# Side-chain changes in a minibinder against a Sutterella HAD hydrolase

The target is a family IA HAD hydrolase from Sutterella.

Target sequence: MPALPMSWPKLLILDCDGVLVDSEPLACEADAAAVQIFGTKMLSSAQAMKRFTGKSAAYMRDVLTHEFGVKDIDGCMQKKDDILWGLYREKLHTTPGLLAALHKLREAGIALCVASNSGHQRLEHTFAVTDLRAFFGNNIFSAEDVAHGKPAPDLHLYAAARMGFKPTEALVIDDSPSGIEGASAAGIRSLGFIGTNRLGKPWETALMAAGAQDLISSFDELLLKLGLCGKFQSCTNDNTASL

Starting binder: MSEEERLQREAGIRFYRYFKKNYSLQDDIAVEVAFDLLAEVEEMPIRSEEEMEKILEELKKRLKEEVEEEKRRRRRR

All structures and binding effects described here are computed predictions, not measurements.

## Trial 1: R9Q

Arg9, in the binder's first helix, has no steady contact with the target. Its change to glutamine is predicted to be affinity-neutral. Gln9 is equally unengaged, so the charge here probably matters little. The starting design remains the baseline.

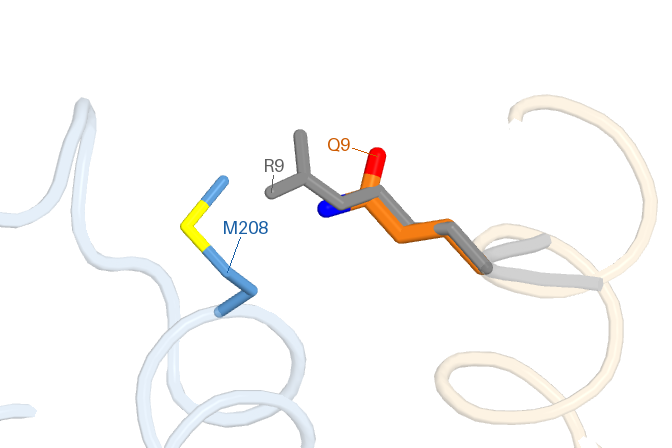
R9Q near the target's Met208, with the old side chain gray, the new one orange and target residues blue. In every panel, a dashed line is a polar contact in that particular model; only those that persist from model to model count as bonds in the text.

## Trial 2: Q26I/F35L

The binder's loop residue Gln26 grazes the target's Ser56, while Phe35, in the second helix, rests against the target's Pro202, Trp203 and Ala206. According to the structural model, Q26I/F35L greatly decreases binding. The variant cannot be placed reliably and is discarded. Losing the aromatic ring is a plausible cause, but neither change is tested alone.

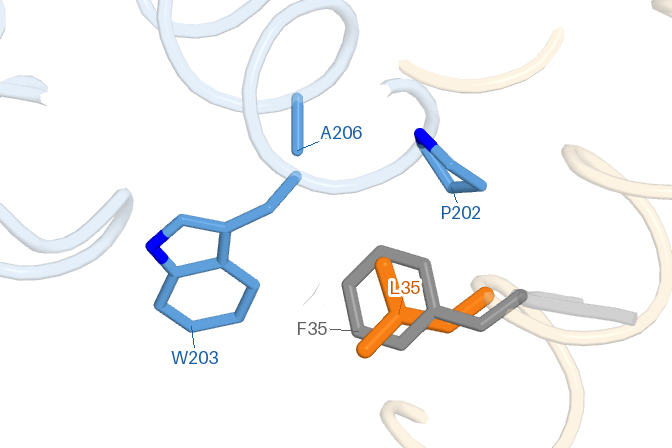
F35L beside the target's Pro202, Trp203 and Ala206.

## Trial 3: R74W

Arg74, in the binder's third helix, makes no lasting target contact. Once R74W is introduced, the binder is predicted to bind much more tightly. Trp74 lies against the target's Tyr59, Asp62 and Val63, where its broad ring probably covers nonpolar surface. This variant becomes the baseline.

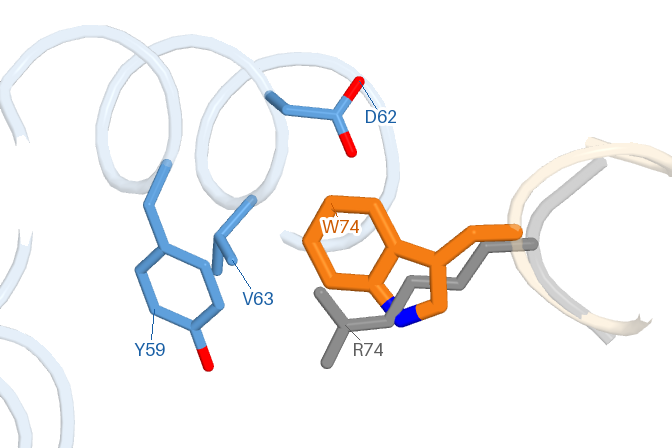
R74W by the target's Tyr59, Asp62 and Val63, with the old binder superimposed on the new pose.

## Trial 4: G12Y

Gly12, in the binder's first helix, only brushes the target's Thr205. In silico, the affinity of G12Y falls far below the baseline. No trustworthy pose emerges, perhaps because the ring has no room where the helix approaches the target. Glycine stays.

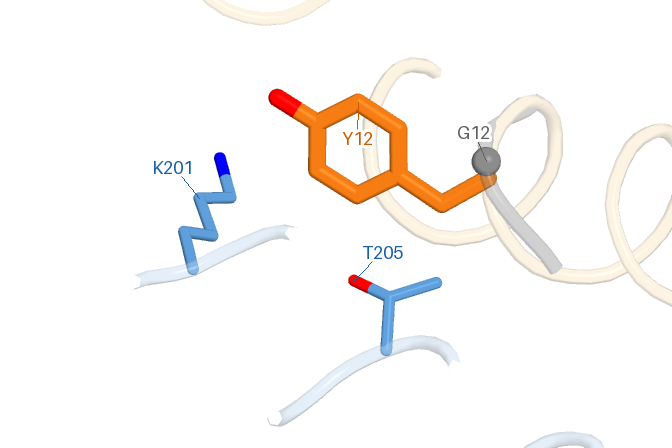
G12Y near the target's Lys201 and Thr205, with the variant superimposed on the earlier pose.

## Trial 5: Y16V/R77S

The binder's first-helix Tyr16 covers the target's Ala206 and Ala209. Its terminal Arg77 forms salt bridges with the target's Asp62 and Glu67 and leans on His66. Y16V/R77S is expected to bind far less tightly than the baseline, and is rejected. Its position on the target is uncertain, and the lost ring, the lost charge or both could be responsible.

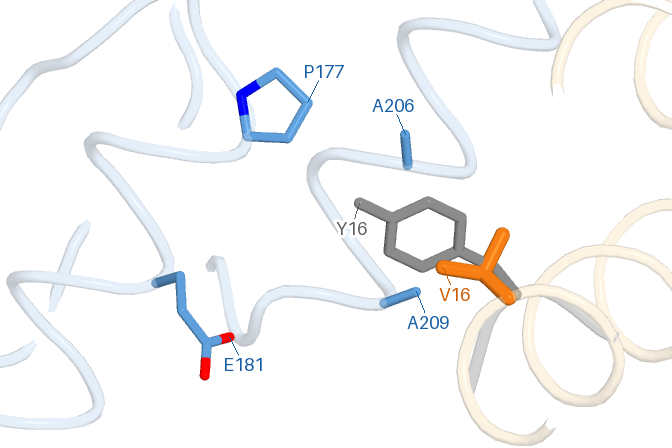
Y16V with the target's Pro177, Glu181, Ala206 and Ala209.

## Trial 6: F35Y

F35Y adds a hydroxyl to the binder ring that meets the target's Pro202, Trp203 and Ala206. The computed verdict is a severely impaired binder. Tyr35 retains only Trp203, and the binder's Leu38 loses the target's Thr205, although Arg77 gains packing with the target's Glu67. The hydroxyl probably suits this nonpolar patch poorly and displaces the ring. Phe35 is kept.

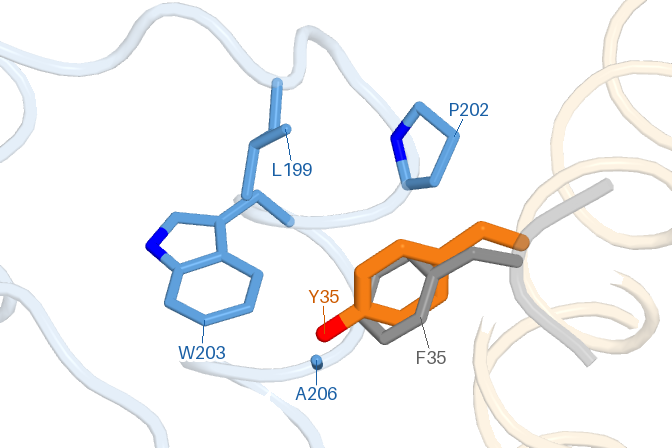
F35Y among the target's Leu199, Pro202, Trp203 and Ala206.

## Trial 7: V31F

Val31, in the binder's second helix, does not consistently reach the target. V31F is classed by prediction as affinity-enhancing and becomes the baseline. Phe31 meets the target's Lys55 and Trp203, apparently spanning a gap that valine leaves open. Nearby, the binder's Phe35 exchanges the target's Ala206 for Leu199, and Ala39 reaches the target's Pro202.

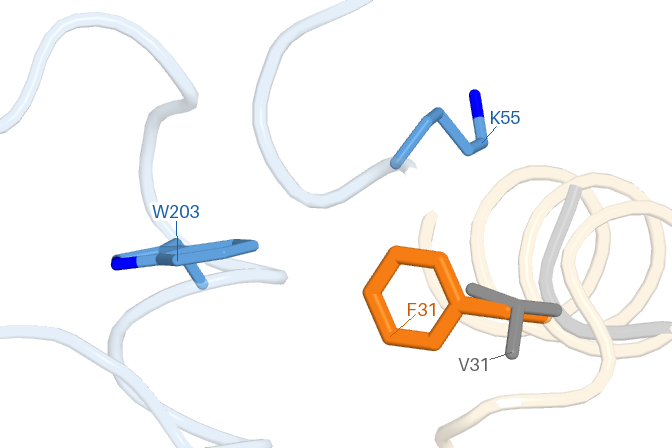
V31F with the target's Lys55 and Trp203.

## Trial 8: Y16F/L25S

The binder's Tyr16 sits on the target's Ala206 and Ala209, and its loop residue Leu25 on the target's Pro151 and Glu181. The model indicates that Y16F/L25S increases binding, and both changes are carried forward. Phe16 keeps the alanine contacts, whereas Ser25 merely skims Pro151. A less polar ring may suit the alanines, but the contacts do not explain the gain.

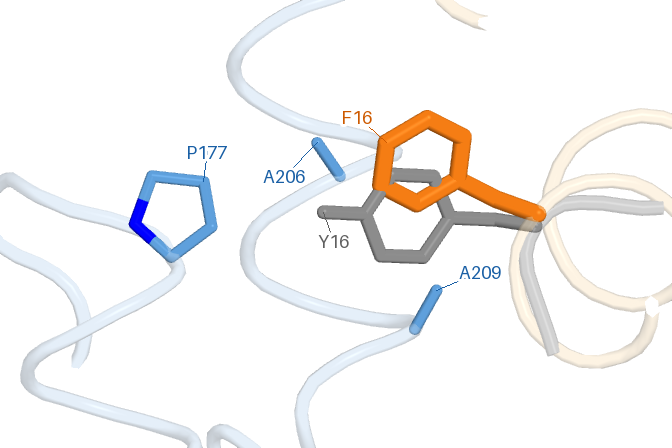
Y16F beside the target's Pro177, Ala206 and Ala209.

## Trial 9: G12S

The binder's Gly12 lies at the edge of contact with the target's Thr205. With G12S in place, binding is predicted to weaken. Ser12 is no more engaged, while the binder's Ile13 loses its packing on the target's Ala209, Arg17 its hydrogen bond to that residue's backbone, and Ala39 its contact with the target's Pro202. Even a small side chain seems to shift the helix, so glycine stays.

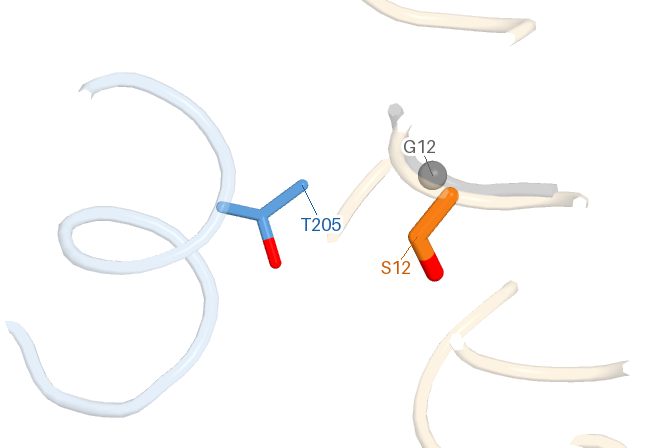
G12S next to the target's Thr205.

## Trial 10: S25L/A39V

The binder's Ser25 skims the target's Pro151, and its second-helix Ala39 touches the target's Pro202. Computed affinity for S25L/A39V improves over the baseline, which it replaces. The restored Leu25 lies against the target's Pro151, Pro177 and Glu181, neighbouring Gln26 also reaches Pro151, and Val39 holds Pro202. Larger aliphatic groups plausibly fit the proline rings better, though their contributions cannot be separated.

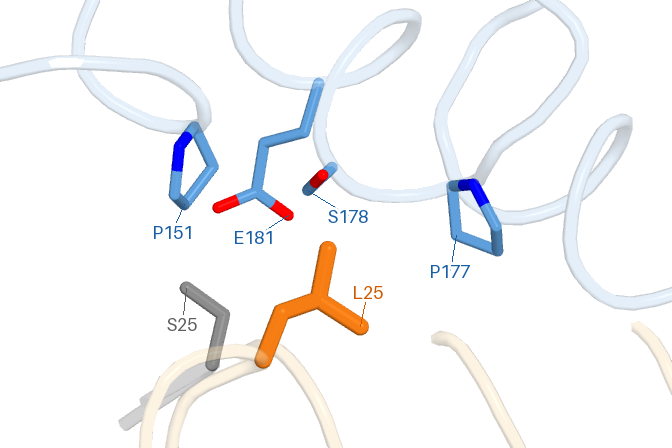
S25L with the target's Pro151, Pro177, Ser178 and Glu181.

## Trial 11: G12R/E32G

The binder's Gly12 is just within reach of the target's Thr205, and its second-helix Glu32 forms salt bridges with the target's Arg51 and Lys55. G12R/E32G is expected to bind less tightly than the baseline and is dropped. Arg12 packs against and hydrogen-bonds to Thr205, but the binder's Ile13 loses the target's Met208 and Ala209, and Gly32 forms no salt bridge. Either change could account for the decline.

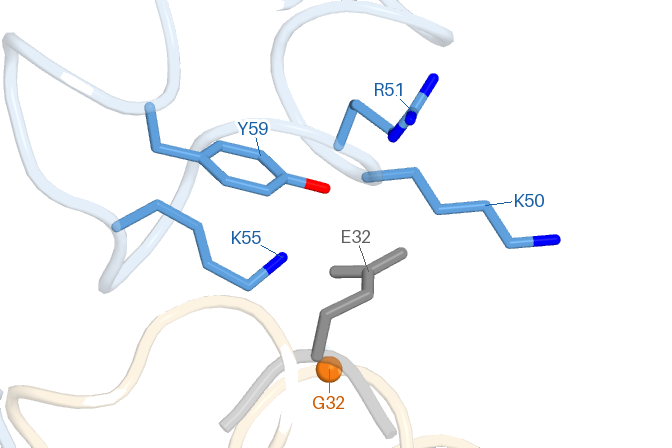
E32G near the target's Lys50, Arg51, Lys55 and Tyr59.

## Trial 12: E68K/R76K

Glu68 and Arg76, in the binder's third helix, have no stable target contacts. For E68K/R76K, the predicted verdict is an equivalent binder. Neither lysine engages the target, which probably explains why even a charge reversal is tolerated. The baseline stands.

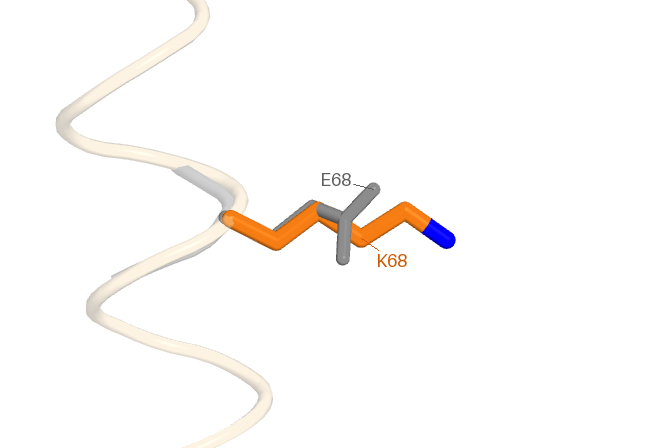
E68K, with no target residue close enough to be drawn.

## Trial 13: W74R

W74R returns arginine to the binder position where tryptophan covers the target's Tyr59, Asp62 and Val63. It is computed to be affinity-neutral, so Trp74 remains. Arg74 now packs against and hydrogen-bonds to Tyr59 and forms salt bridges with the target's Asp62 and Glu67, despite the like charge of the target's Arg51 nearby. Unlike in the starting design, arginine engages this patch, and its polar contacts apparently compensate for the ring.

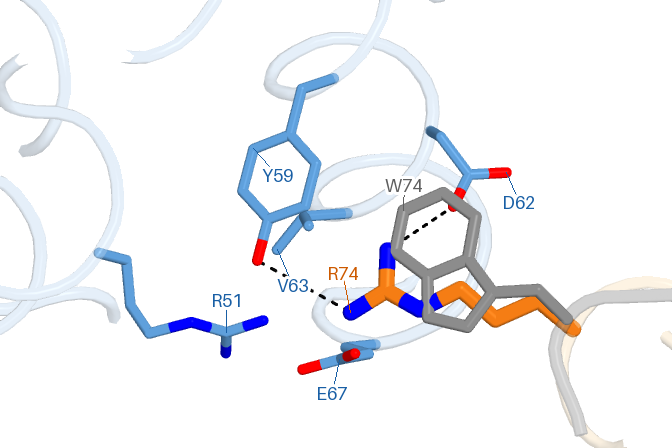
W74R with the target's Arg51, Tyr59, Asp62, Val63 and Glu67.

## Trial 14: L38P

Leu38, in the binder's second helix, rests on the target's Pro202 and Thr205. In the structural model, L38P sharply decreases binding and is rejected. Pro38 scarcely reaches Pro202, the binder's Val39 and Glu42 lose that residue, and its Lys20 loses a salt bridge with the target's Glu181. Proline lacks a backbone hydrogen-bond donor and probably distorts the helix, besides removing leucine's bulk.

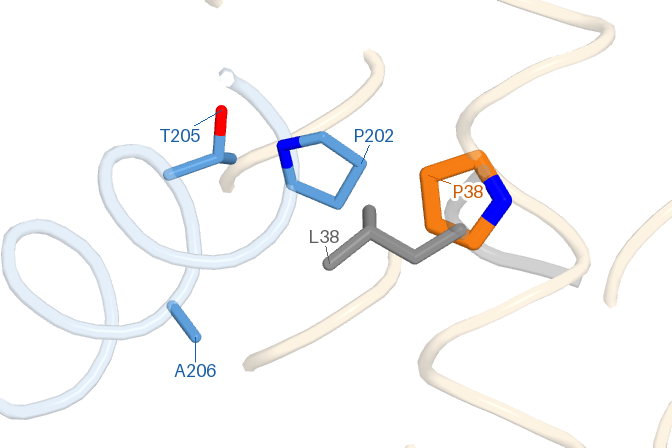
L38P beside the target's Pro202, Thr205 and Ala206.

## Trial 15: Q26K/E32G

The binder's Gln26 touches the target's Pro151, and Glu32 pairs with the target's Arg51 and Lys55. Once Q26K/E32G is introduced, predicted binding is neither tighter nor weaker, and the baseline is retained. Lys26 keeps Pro151, while Gly32 only grazes Lys55. Unless Lys26 compensates, the salt bridges are dispensable, which points to Arg12 as the likelier liability in trial 11.

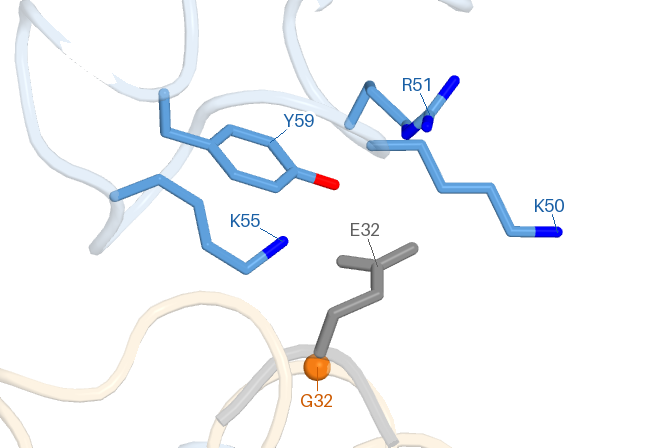
E32G with the target's Lys50, Arg51, Lys55 and Tyr59.

## Trial 16: E5K/D28W

The binder's first-helix Glu5 has no steady contact. Its second-helix Asp28 lies against the target's Lys55, Ser56 and Tyr59, hydrogen-bonding to the backbone and side chain of Ser56. In silico, E5K/D28W declines steeply in affinity and is discarded. Lys5 remains unengaged, while Trp28 meets the target's Ser56, Ala58 and Tyr59 without those hydrogen bonds, and the binder's Trp74 loses the target's Val63. Replacing a compact acceptor with a bulky ring is the likelier cause, though it is not isolated.

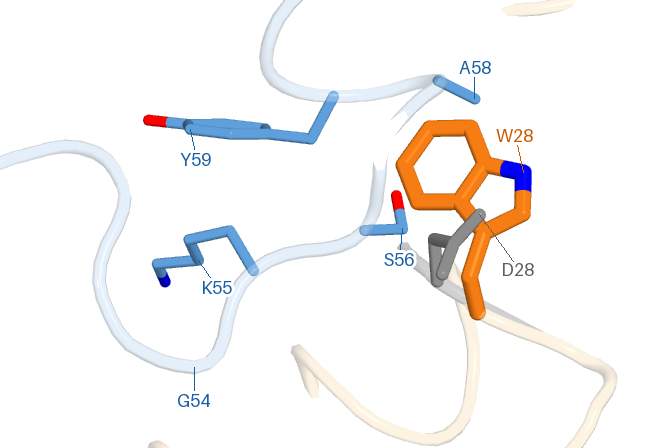
D28W among the target's Gly54, Lys55, Ser56, Ala58 and Tyr59.

## Trial 17: R76K

Arg76, near the binder's C-terminus, makes no persistent target contact. R76K is expected to bind about as well as the baseline, which is kept. Lys76 preserves the charge and is likewise unengaged, consistent with trial 12.

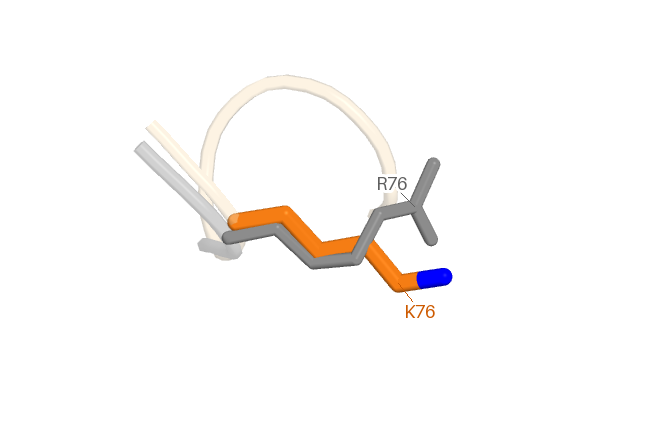
R76K, with no target residue within drawing range.

## The final design and the target's preferences

The best design comes from trial 10 and carries Y16F/V31F/A39V/R74W. It has a confidently modelled interface and is predicted to bind far better than the start.

Final binder: MSEEERLQREAGIRFFRYFKKNYSLQDDIAFEVAFDLLVEVEEMPIRSEEEMEKILEELKKRLKEEVEEEKRRWRRR

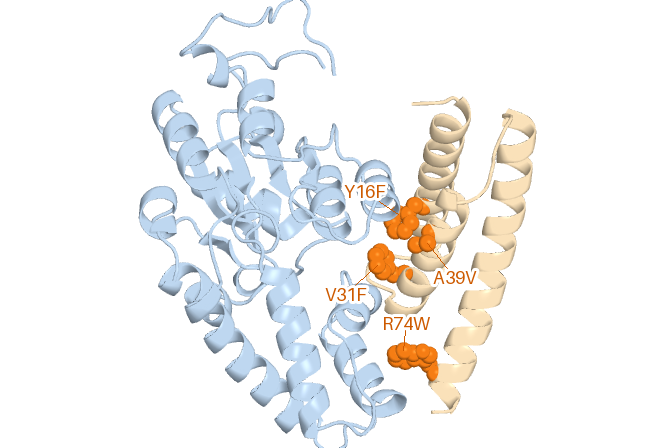
The final complex, with the target pale blue, the binder pale orange and side chains that differ from the start as orange spheres.

The predictions favor nonpolar coverage of the target helix running from Pro202 to Ala209. The binder supplies phenylalanines at 31 and 35 against Trp203, aliphatic Leu38 and Val39 against Pro202, and Ile13 and aromatic Phe16 around Ala209. Binder position 12 does best as glycine, and Leu25 covers the target's Pro151 and Pro177.

Around this core, the favored design uses compact Asp28 to hydrogen-bond to the target's Ser56, Lys20 to pair with the target's Glu181, and Arg77 to pair with the target's Asp62 and Glu67, although none is tested alone. Binder position 74 accepts tryptophan or, in the final context, arginine against the target's Tyr59 and Asp62.

The predictions disfavor a side chain at binder position 12, a hydroxyl on the ring at 35, proline at 38 and probably bulk at 28. The changes tried at 9, 68 and 76, which make no steady target contact, offer no predicted gain.